# Substitutions in a minibinder against Brachyspira adenylosuccinate synthase

The target was adenylosuccinate synthase from Brachyspira, or possibly one domain of it.

Target sequence: MKKTKKIAHSDLCFLTAQYFLKSAALIEYKSMLVNESPDILMFDCYSNTTLFEIKTDKQDFKQDLLKPHRIPYKLDSKNRIKTFKPSLGANRYYVCIEGLIKEEDLPMGWGLIYYYDNGSFKIIKKSSVFKIDKGMENRLLINALRKIKCGKDSNILIRDYKEYEKD

Starting binder sequence: SKENYDPKEVDALWEGLKRAKKLIIKLEAGIENGDSSQLDKIKKEYEELADYVKNIPVKTAKDLKKNVELLVKVVGTKINILEAQ

Modelled complex:
């Protein structure tokens, strides 16, 4: 590893969520309601979703590609991309340190984002649109909202509309 | 979840995944265009892929192997679809 740029997985998760934040983000959120534990699930104000998967290790990326949520069921469709198991996020990106993952290694339809030493991000490839289970996404969001009242909200990032408008 | 997969098993399965994906892309193009001109070549590559995946020894990555085997079955299904056209 001659390029010794290291960043902790959880740090890159948080930095990614902050940089791309729209209305709300669930960060490293785990729930028994779904079989998937996305690193980031981002919501805009219309409930459109983006999933970000943070990879800091190439072997971990290869393992991820072999999971049923990543193996495409229907390829190159005019409609939405489907996998063997339903997954979260209408748009989906792998996020890694520059060069760790190549475009040619991406699962079909996934985008790619690089993180650079200067703290910037660049979209290397845009995501296609995936078929999602909106009910499952809504249940996950409701579950997360209940946990905010219980003081277990460290996994949730929300953009405050009033702050954005300066009050 | 089986987070302690043997990297050698993962690498072998990953190669199977890439080969299956390549065949699916060719088959989808053929099905869309009604073009079966490459079907014999695709069938040969499919048989080699199926043998390759079947013979991957796995101790730690059995669940991942099952997923790749399902994808290989999808390749077979698409071959049948193209052949029926």
């Amino acid at each position: 590893m001659k390029k010794t740029k290291k960043i902790a997985h959880s740090d890159l998760c948080f930095l990614t969520a902050q940089y791309f934040l729209k209305s709300a983000a669930l960060i490293e959120y785990k729930s028994m309601l779904v079989n998937e534990s996305p690193d980031i699930l981002m919501f805009d104000c219309y409930s459109n979703t983006t999933l970000f998967e943070i990879k800091t290790d190439k072997q971990d990326f290869k393992q991820d590609l072999l999971k049923p949520h990543r193996i495409p069921y229907k390829l190159d469709s005019k409609n939405r991309i489907k996998t063997f198991k339903p997954s979260l996020g209408a748009n989906r990106y792998y996020v890694c340190i520059e060069g760790l993952i190549k475009e040619e290694d991406l699962p079909m339809g996934w985008g790619l984002i690089y993180y650079y030493d200067n703290g910037s991000f660049k979209i290397i490839k845009k995501s296609s649109v995936f078929k999602i289970d909106k009910g499952m996404e809504n249940r996950l969001l409701i579950n997360a909202l209940r946990k905010i009242k219980c003081g277990k909200d460290s996994n949730i990032l929300i953009r405050d509309y009033k702050e954005y408008e300066k009050d | 979840s089986k987070e302690n997969y043997d990297p050698k098993e993962v690498d072998a399965l990953w190669e199977g995944l890439k080969r299956a994906k390549k065949l699916i892309i060719k088959l989808e193009a053929g099905i869309e265009n009604g073009d079966s001109s490459q079907l014999d070549k695709i069938k040969k590559e499919y048989e080699e892929l199926a043998d390759y995946v079947k013979n991957i020894p796995v101790k730690t990555a059995k669940d991942l192997k099952k997923n790749v085997e399902l994808l290989v079955k999808v390749v077979g299904t698409k071959i049948n679809i193209l052949e029926a056209q």

All structures and outcomes described here were predicted, and none was measured experimentally.

Trial 1. Binder Leu70, which lay against target Phe84, was changed to Ser. The predicted effect on binding was neutral, so the starting design remained the parent, the best design so far. Serine only grazed Phe84, suggesting that this contact contributed little.

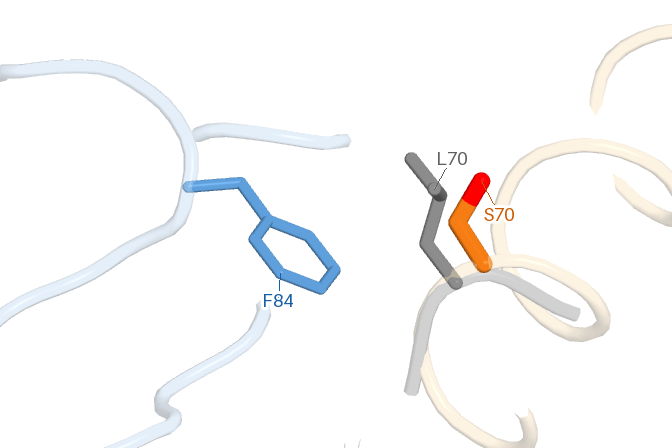
Leu70 to Ser beside target Phe84, with the old side chain gray, the new one orange and target residues blue. These views use one predicted model apiece and draw its polar contacts as dashes; the discussion ignores those that don't recur across predictions.

Trial 2. Binder Trp14, in helix 1, touched target Lys62, Leu65 and Asp105 and was changed to Lys. The mutant was expected to bind far less avidly than the parent. No reliable pose emerged, perhaps because a charged, flexible chain could not replace a ring against Leu65.

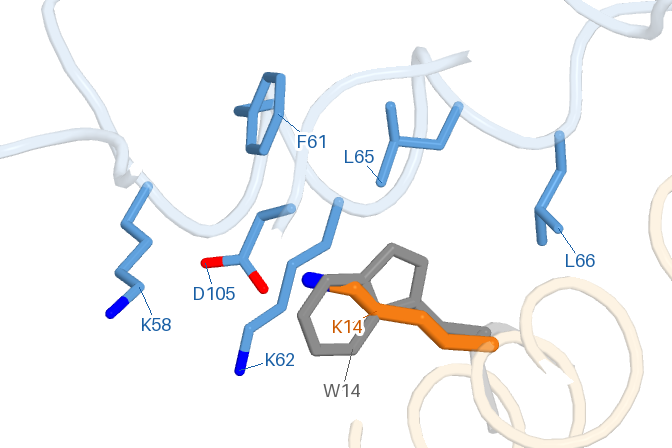
Trp14 to Lys, with target residues including Lys62, Leu65 and Asp105.

Trial 3. Binder Trp14, against the same target residues, was changed to Phe. Predicted recognition of the target was far better, and this variant became the parent. Phenylalanine kept those contacts, and binder Lys18 gained a salt bridge to target Asp105. The smaller ring probably fitted more easily while preserving hydrophobic packing.

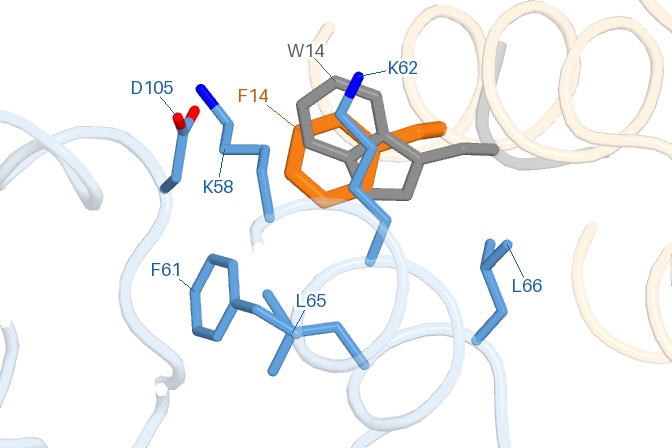
Trp14 to Phe, with target residues including Lys62, Leu65 and Asp105.

Trial 4. Binder Asn67, in helix 3, hydrogen-bonded to the target's Leu66 backbone and touched its Pro68 and Ile71. Asn67 to Lys was evaluated, and the prediction was unfavorable. Lysine kept the packing but lost the hydrogen bond, which apparently outweighed a new salt bridge between binder Lys2 and target Asp60.

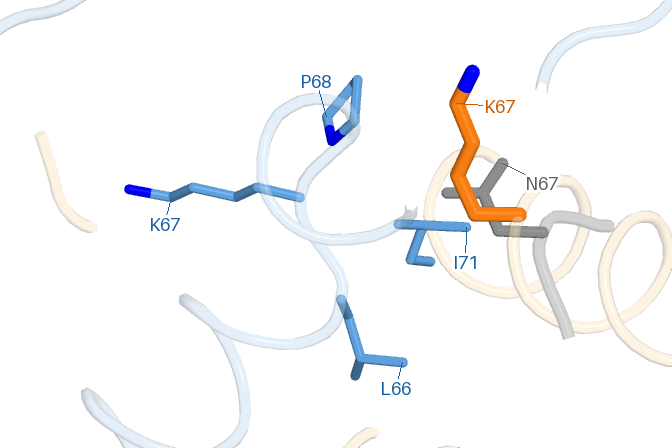
Asn67 to Lys, with target Leu66, Lys67, Pro68 and Ile71.

Trial 5. Binder Leu64, in helix 3, rested on target Leu66 and was changed to Tyr. The mutant was predicted to bind much less avidly than the parent. Tyrosine reached target Gln63 and Lys67 as well as Leu66, but its bulk may have disturbed a close fit.

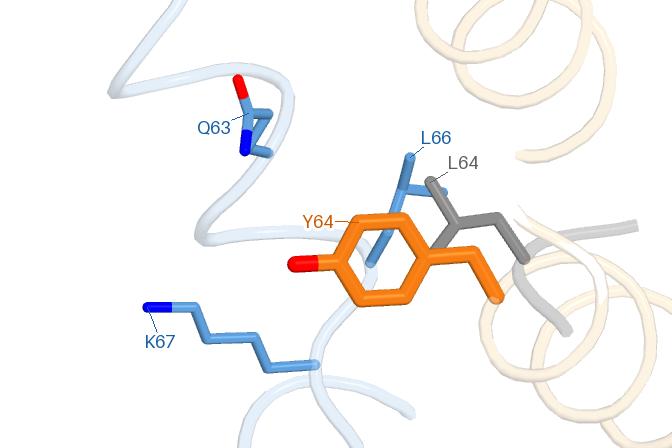
Leu64 to Tyr, with target Gln63, Leu66 and Lys67.

Trial 6. Binder Leu13, which met target Leu66 from helix 1, was changed to Phe. Modelled recognition was far poorer. The ring still touched Leu66, so the contacts did not explain the loss; side-chain shape may have mattered.

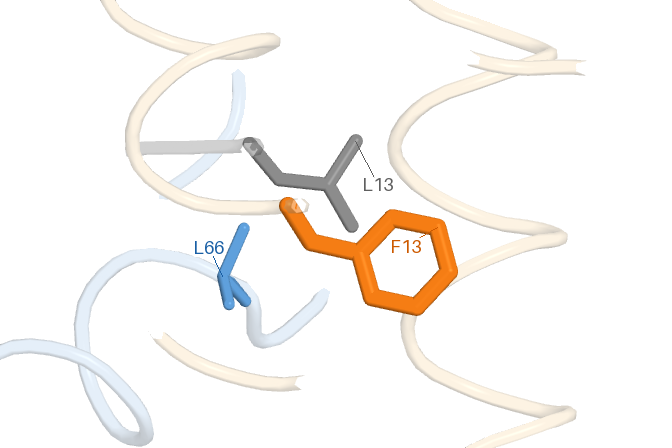
Leu13 to Phe, with target Leu66.

Trial 7. Binder Pro7, early in helix 1, only brushed target Gln59 and was changed to Met. The computed effect on binding was strongly unfavorable. The binder could no longer be placed with confidence. So slight a contact could hardly explain this, and proline may instead have shaped the start of the helix.

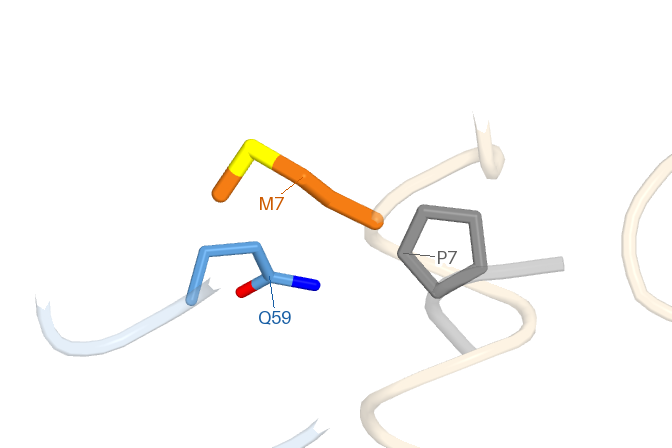
Pro7 to Met, with target Gln59.

Trial 8. Binder Leu64, against target Leu66, was changed to Phe. The mutant was expected to bind less avidly than the parent. The ring kept Leu66 and added target Gln63. Together with the larger loss for tyrosine, this suggested that an aromatic side chain was too bulky here.

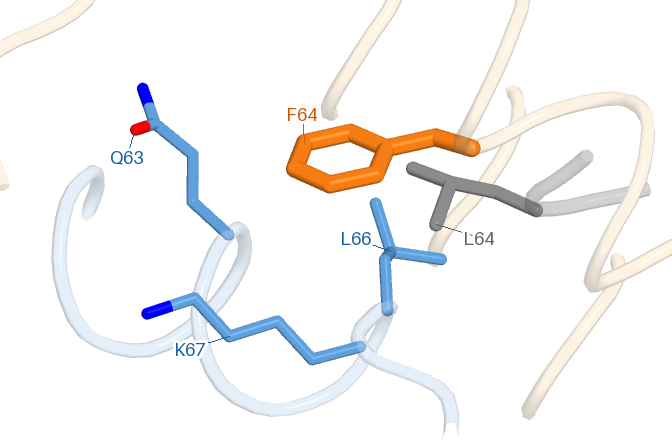
Leu64 to Phe, with target Gln63, Leu66 and Lys67.

Trial 9. Binder Leu71, in helix 3, scarcely reached target Pro72 and was changed to Tyr. Predicted recognition was intact but no better, and the parent was kept. Tyrosine lay against target Ile71 and Tyr73, while binder Asn67 lost target Pro68, so gain and loss may have cancelled.

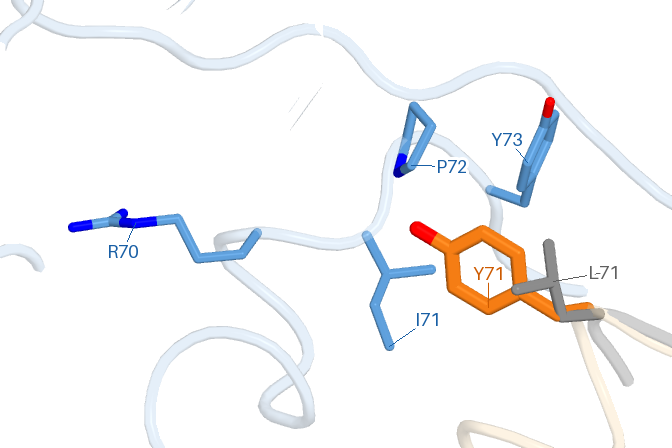
Leu71 to Tyr, with target Arg70, Ile71, Pro72 and Tyr73.

Trial 10. Binder Phe14, which touched target Lys62, Leu65 and Asp105, was changed to Pro. The prediction for binding was unfavorable. Proline retained only Leu65, and new contacts elsewhere did not compensate. It probably covered too little surface and may also have strained the helix.

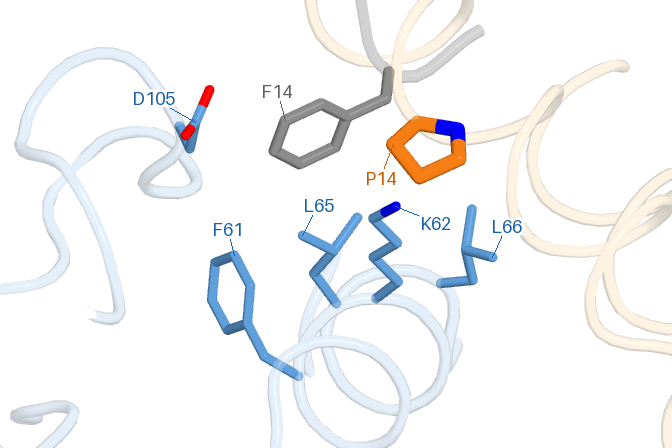
Phe14 to Pro, with target residues including Lys62, Leu65 and Asp105.

Trial 11. Binder Asn67, the hydrogen-bond partner of the target's Leu66 backbone, was changed to Phe. The mutant was predicted to bind less avidly than the parent. The ring touched target Leu66, Lys67, Pro68 and Ile71 but could not form that bond. As with lysine, packing seemed a poor replacement for it.

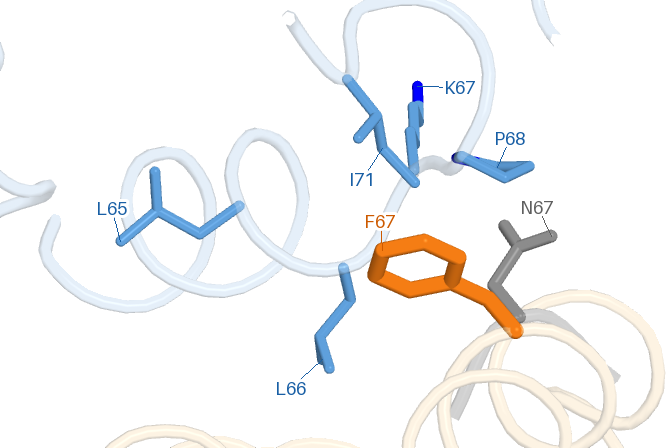
Asn67 to Phe, with target residues including Leu66, Pro68 and Ile71.

Trial 12. Binder Phe14, set against target Lys62, Leu65 and Asp105, was changed to Met. Modelled recognition was poorer. Methionine touched target Leu65 and Leu66 but gave up Lys62 and Asp105, suggesting that the position needed a flat ring as well as hydrophobicity.

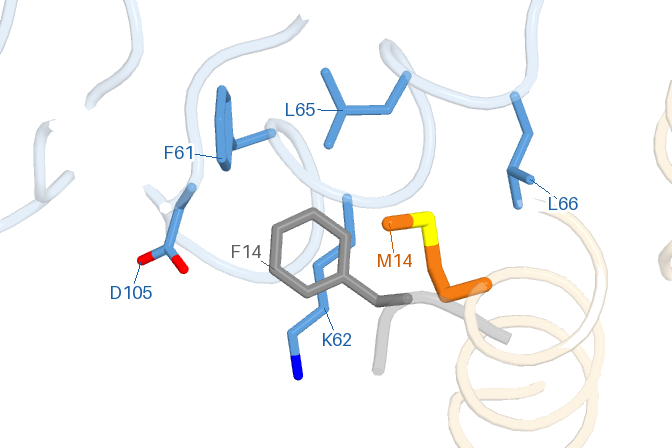
Phe14 to Met, with target residues including Lys62, Leu65, Leu66 and Asp105.

Trial 13. Binder Leu13, beside target Leu66, was changed to His. The computed effect on binding was unfavorable. Histidine kept that contact, and binder Lys21 gained a hydrogen bond to the target's Glu104 backbone, leaving the loss unexplained. Like phenylalanine, it may have matched Leu66 less well than a branched aliphatic chain did.

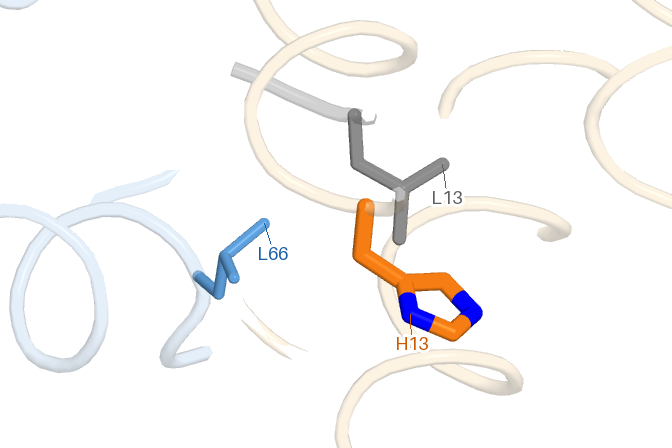
Leu13 to His, with target Leu66.

Trial 14. Binder Asp11, in helix 1, made a hydrogen bond to target Gln59 and a salt bridge to target Lys62. The Asp11 to Gly mutant was expected to bind far less avidly than the parent. Glycine made no lasting contact with the target. Losing both polar interactions was the likely cause, possibly compounded by a more flexible helix.

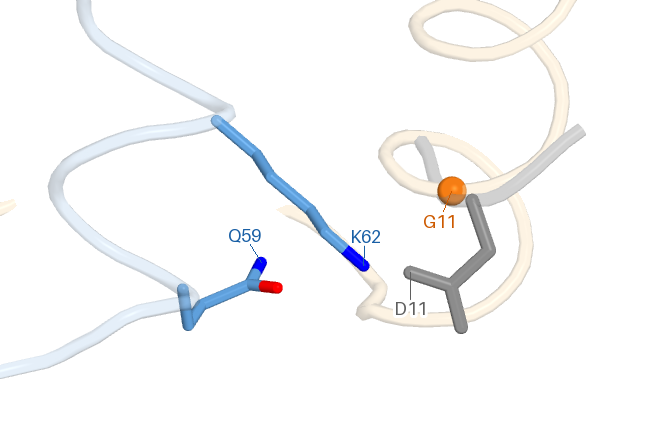
Asp11 to Gly, with target Gln59 and Lys62.

Trial 15. Binder Leu17, in helix 1, lay across target Leu65 and Leu66 and was changed to Arg. Predicted recognition was better, and this variant, still carrying Phe14, became the parent. Arginine kept both contacts and hydrogen-bonded to the target's Asp105 backbone. Target Glu104 also gained a salt bridge from binder Lys18 and a hydrogen bond to its backbone from binder Lys21. Arginine's hydrocarbon stem probably stood in for leucine while its tip added a polar anchor.

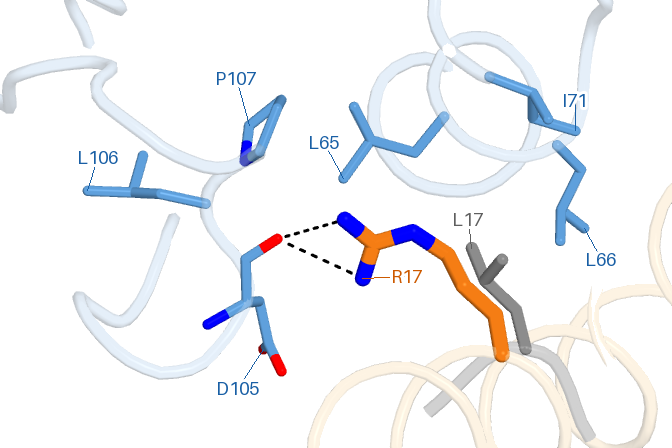
Leu17 to Arg, with target residues including Leu65, Leu66 and Asp105.

Trial 16. Binder Leu70, which in this parent rested on target Tyr73 and Leu75, was changed to Pro. The predicted effect on binding was unfavorable. Proline kept only Leu75, binder Asn67 lost target Ile71, and binder Leu71 lost target Tyr73. Reduced packing and distortion of helix 3 were plausible causes.

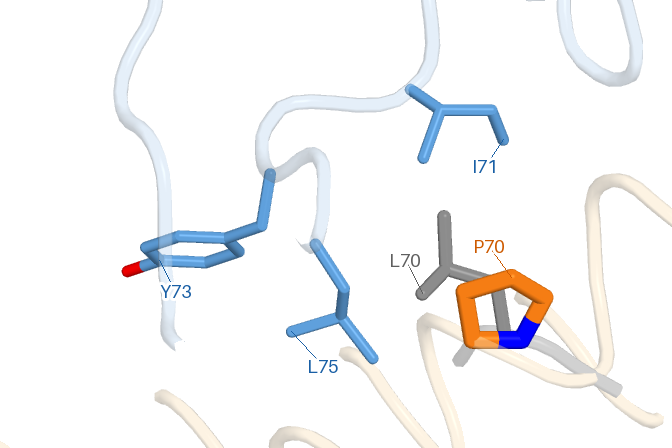
Leu70 to Pro, with target Ile71, Tyr73 and Leu75.

Trial 17. Binder Leu70, on target Tyr73 and Leu75, was changed to Lys. The mutant was predicted to bind much less avidly than the parent. Lysine found no stable partner, and binder Leu71 and Val74 both lost target Tyr73. A charge probably suited this hydrophobic patch poorly. Serine had been tolerated, but in an earlier parent where the position faced target Phe84.

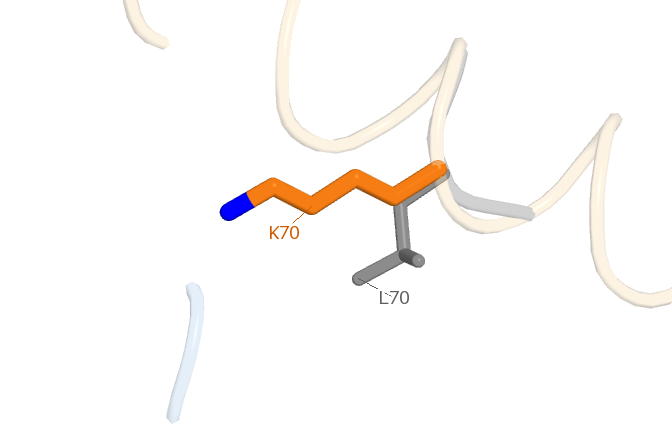
Leu70 to Lys, with the old binder overlaid on the new pose and no target residue near enough to draw.

Trial 18. Binder Phe14, now touching target Phe61 as well as Lys62, Leu65 and Asp105, was changed to Gln. Modelled recognition was far poorer. No dependable pose was obtained, as with lysine, suggesting that a flexible polar side chain did not suit this site.

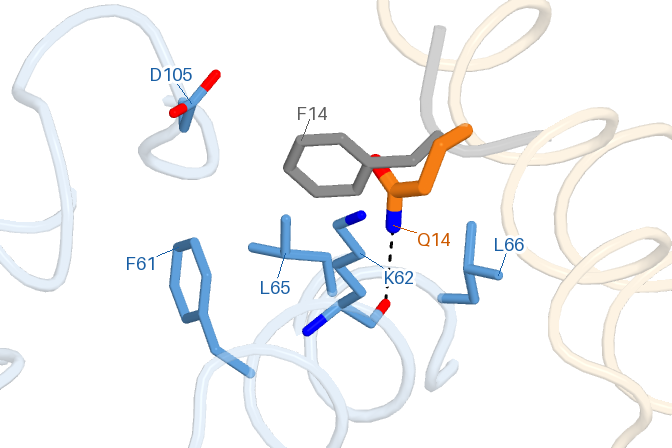
Phe14 to Gln, with target residues including Phe61, Lys62, Leu65 and Asp105.

The best design carried two substitutions, Trp14 to Phe and Leu17 to Arg. It was predicted to be far better than the starting binder, and its interface was modelled with confidence.

Final binder sequence: SKENYDPKEVDALFEGRKRAKKLIIKLEAGIENGDSSQLDKIKKEYEELADYVKNIPVKTAKDLKKNVELLVKVVGTKINILEAQ

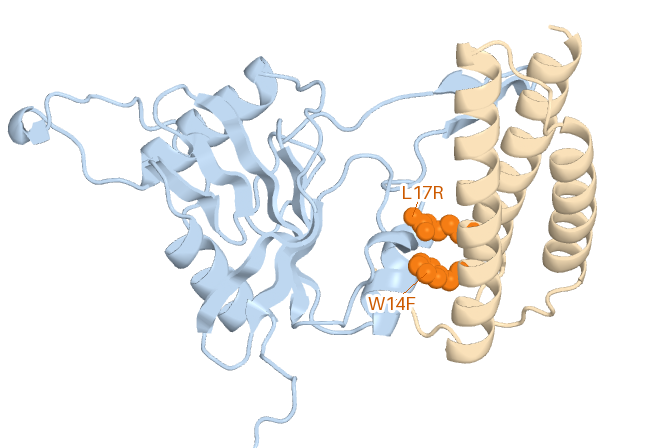
The final complex, with the target pale blue, the binder pale orange and the side chains that differ from the start as orange spheres.

The predictions favored a binder that gripped the target's Leu65 and Leu66 with closely fitted side chains and surrounded them with polar bonds. In binder helix 1, that meant phenylalanine at 14, leucine at 13, aspartate at 11 for target Gln59 and Lys62, and arginine at 17 to reach the target's Asp105 backbone. Binder Lys18 and Lys21 added polar contacts but were never varied. In binder helix 3, the predictions favored leucine at 64, asparagine at 67 for the target's Leu66 backbone, and leucine at 70 once it faced target Tyr73 and Leu75.

On the binder, the predictions argued against rings at 13 or 64, larger, polar or nonaromatic residues at 14, proline or lysine at 70, and methionine in place of Pro7. They also disfavored giving up the polar bonds at 11 and 67, even when new contacts appeared in exchange.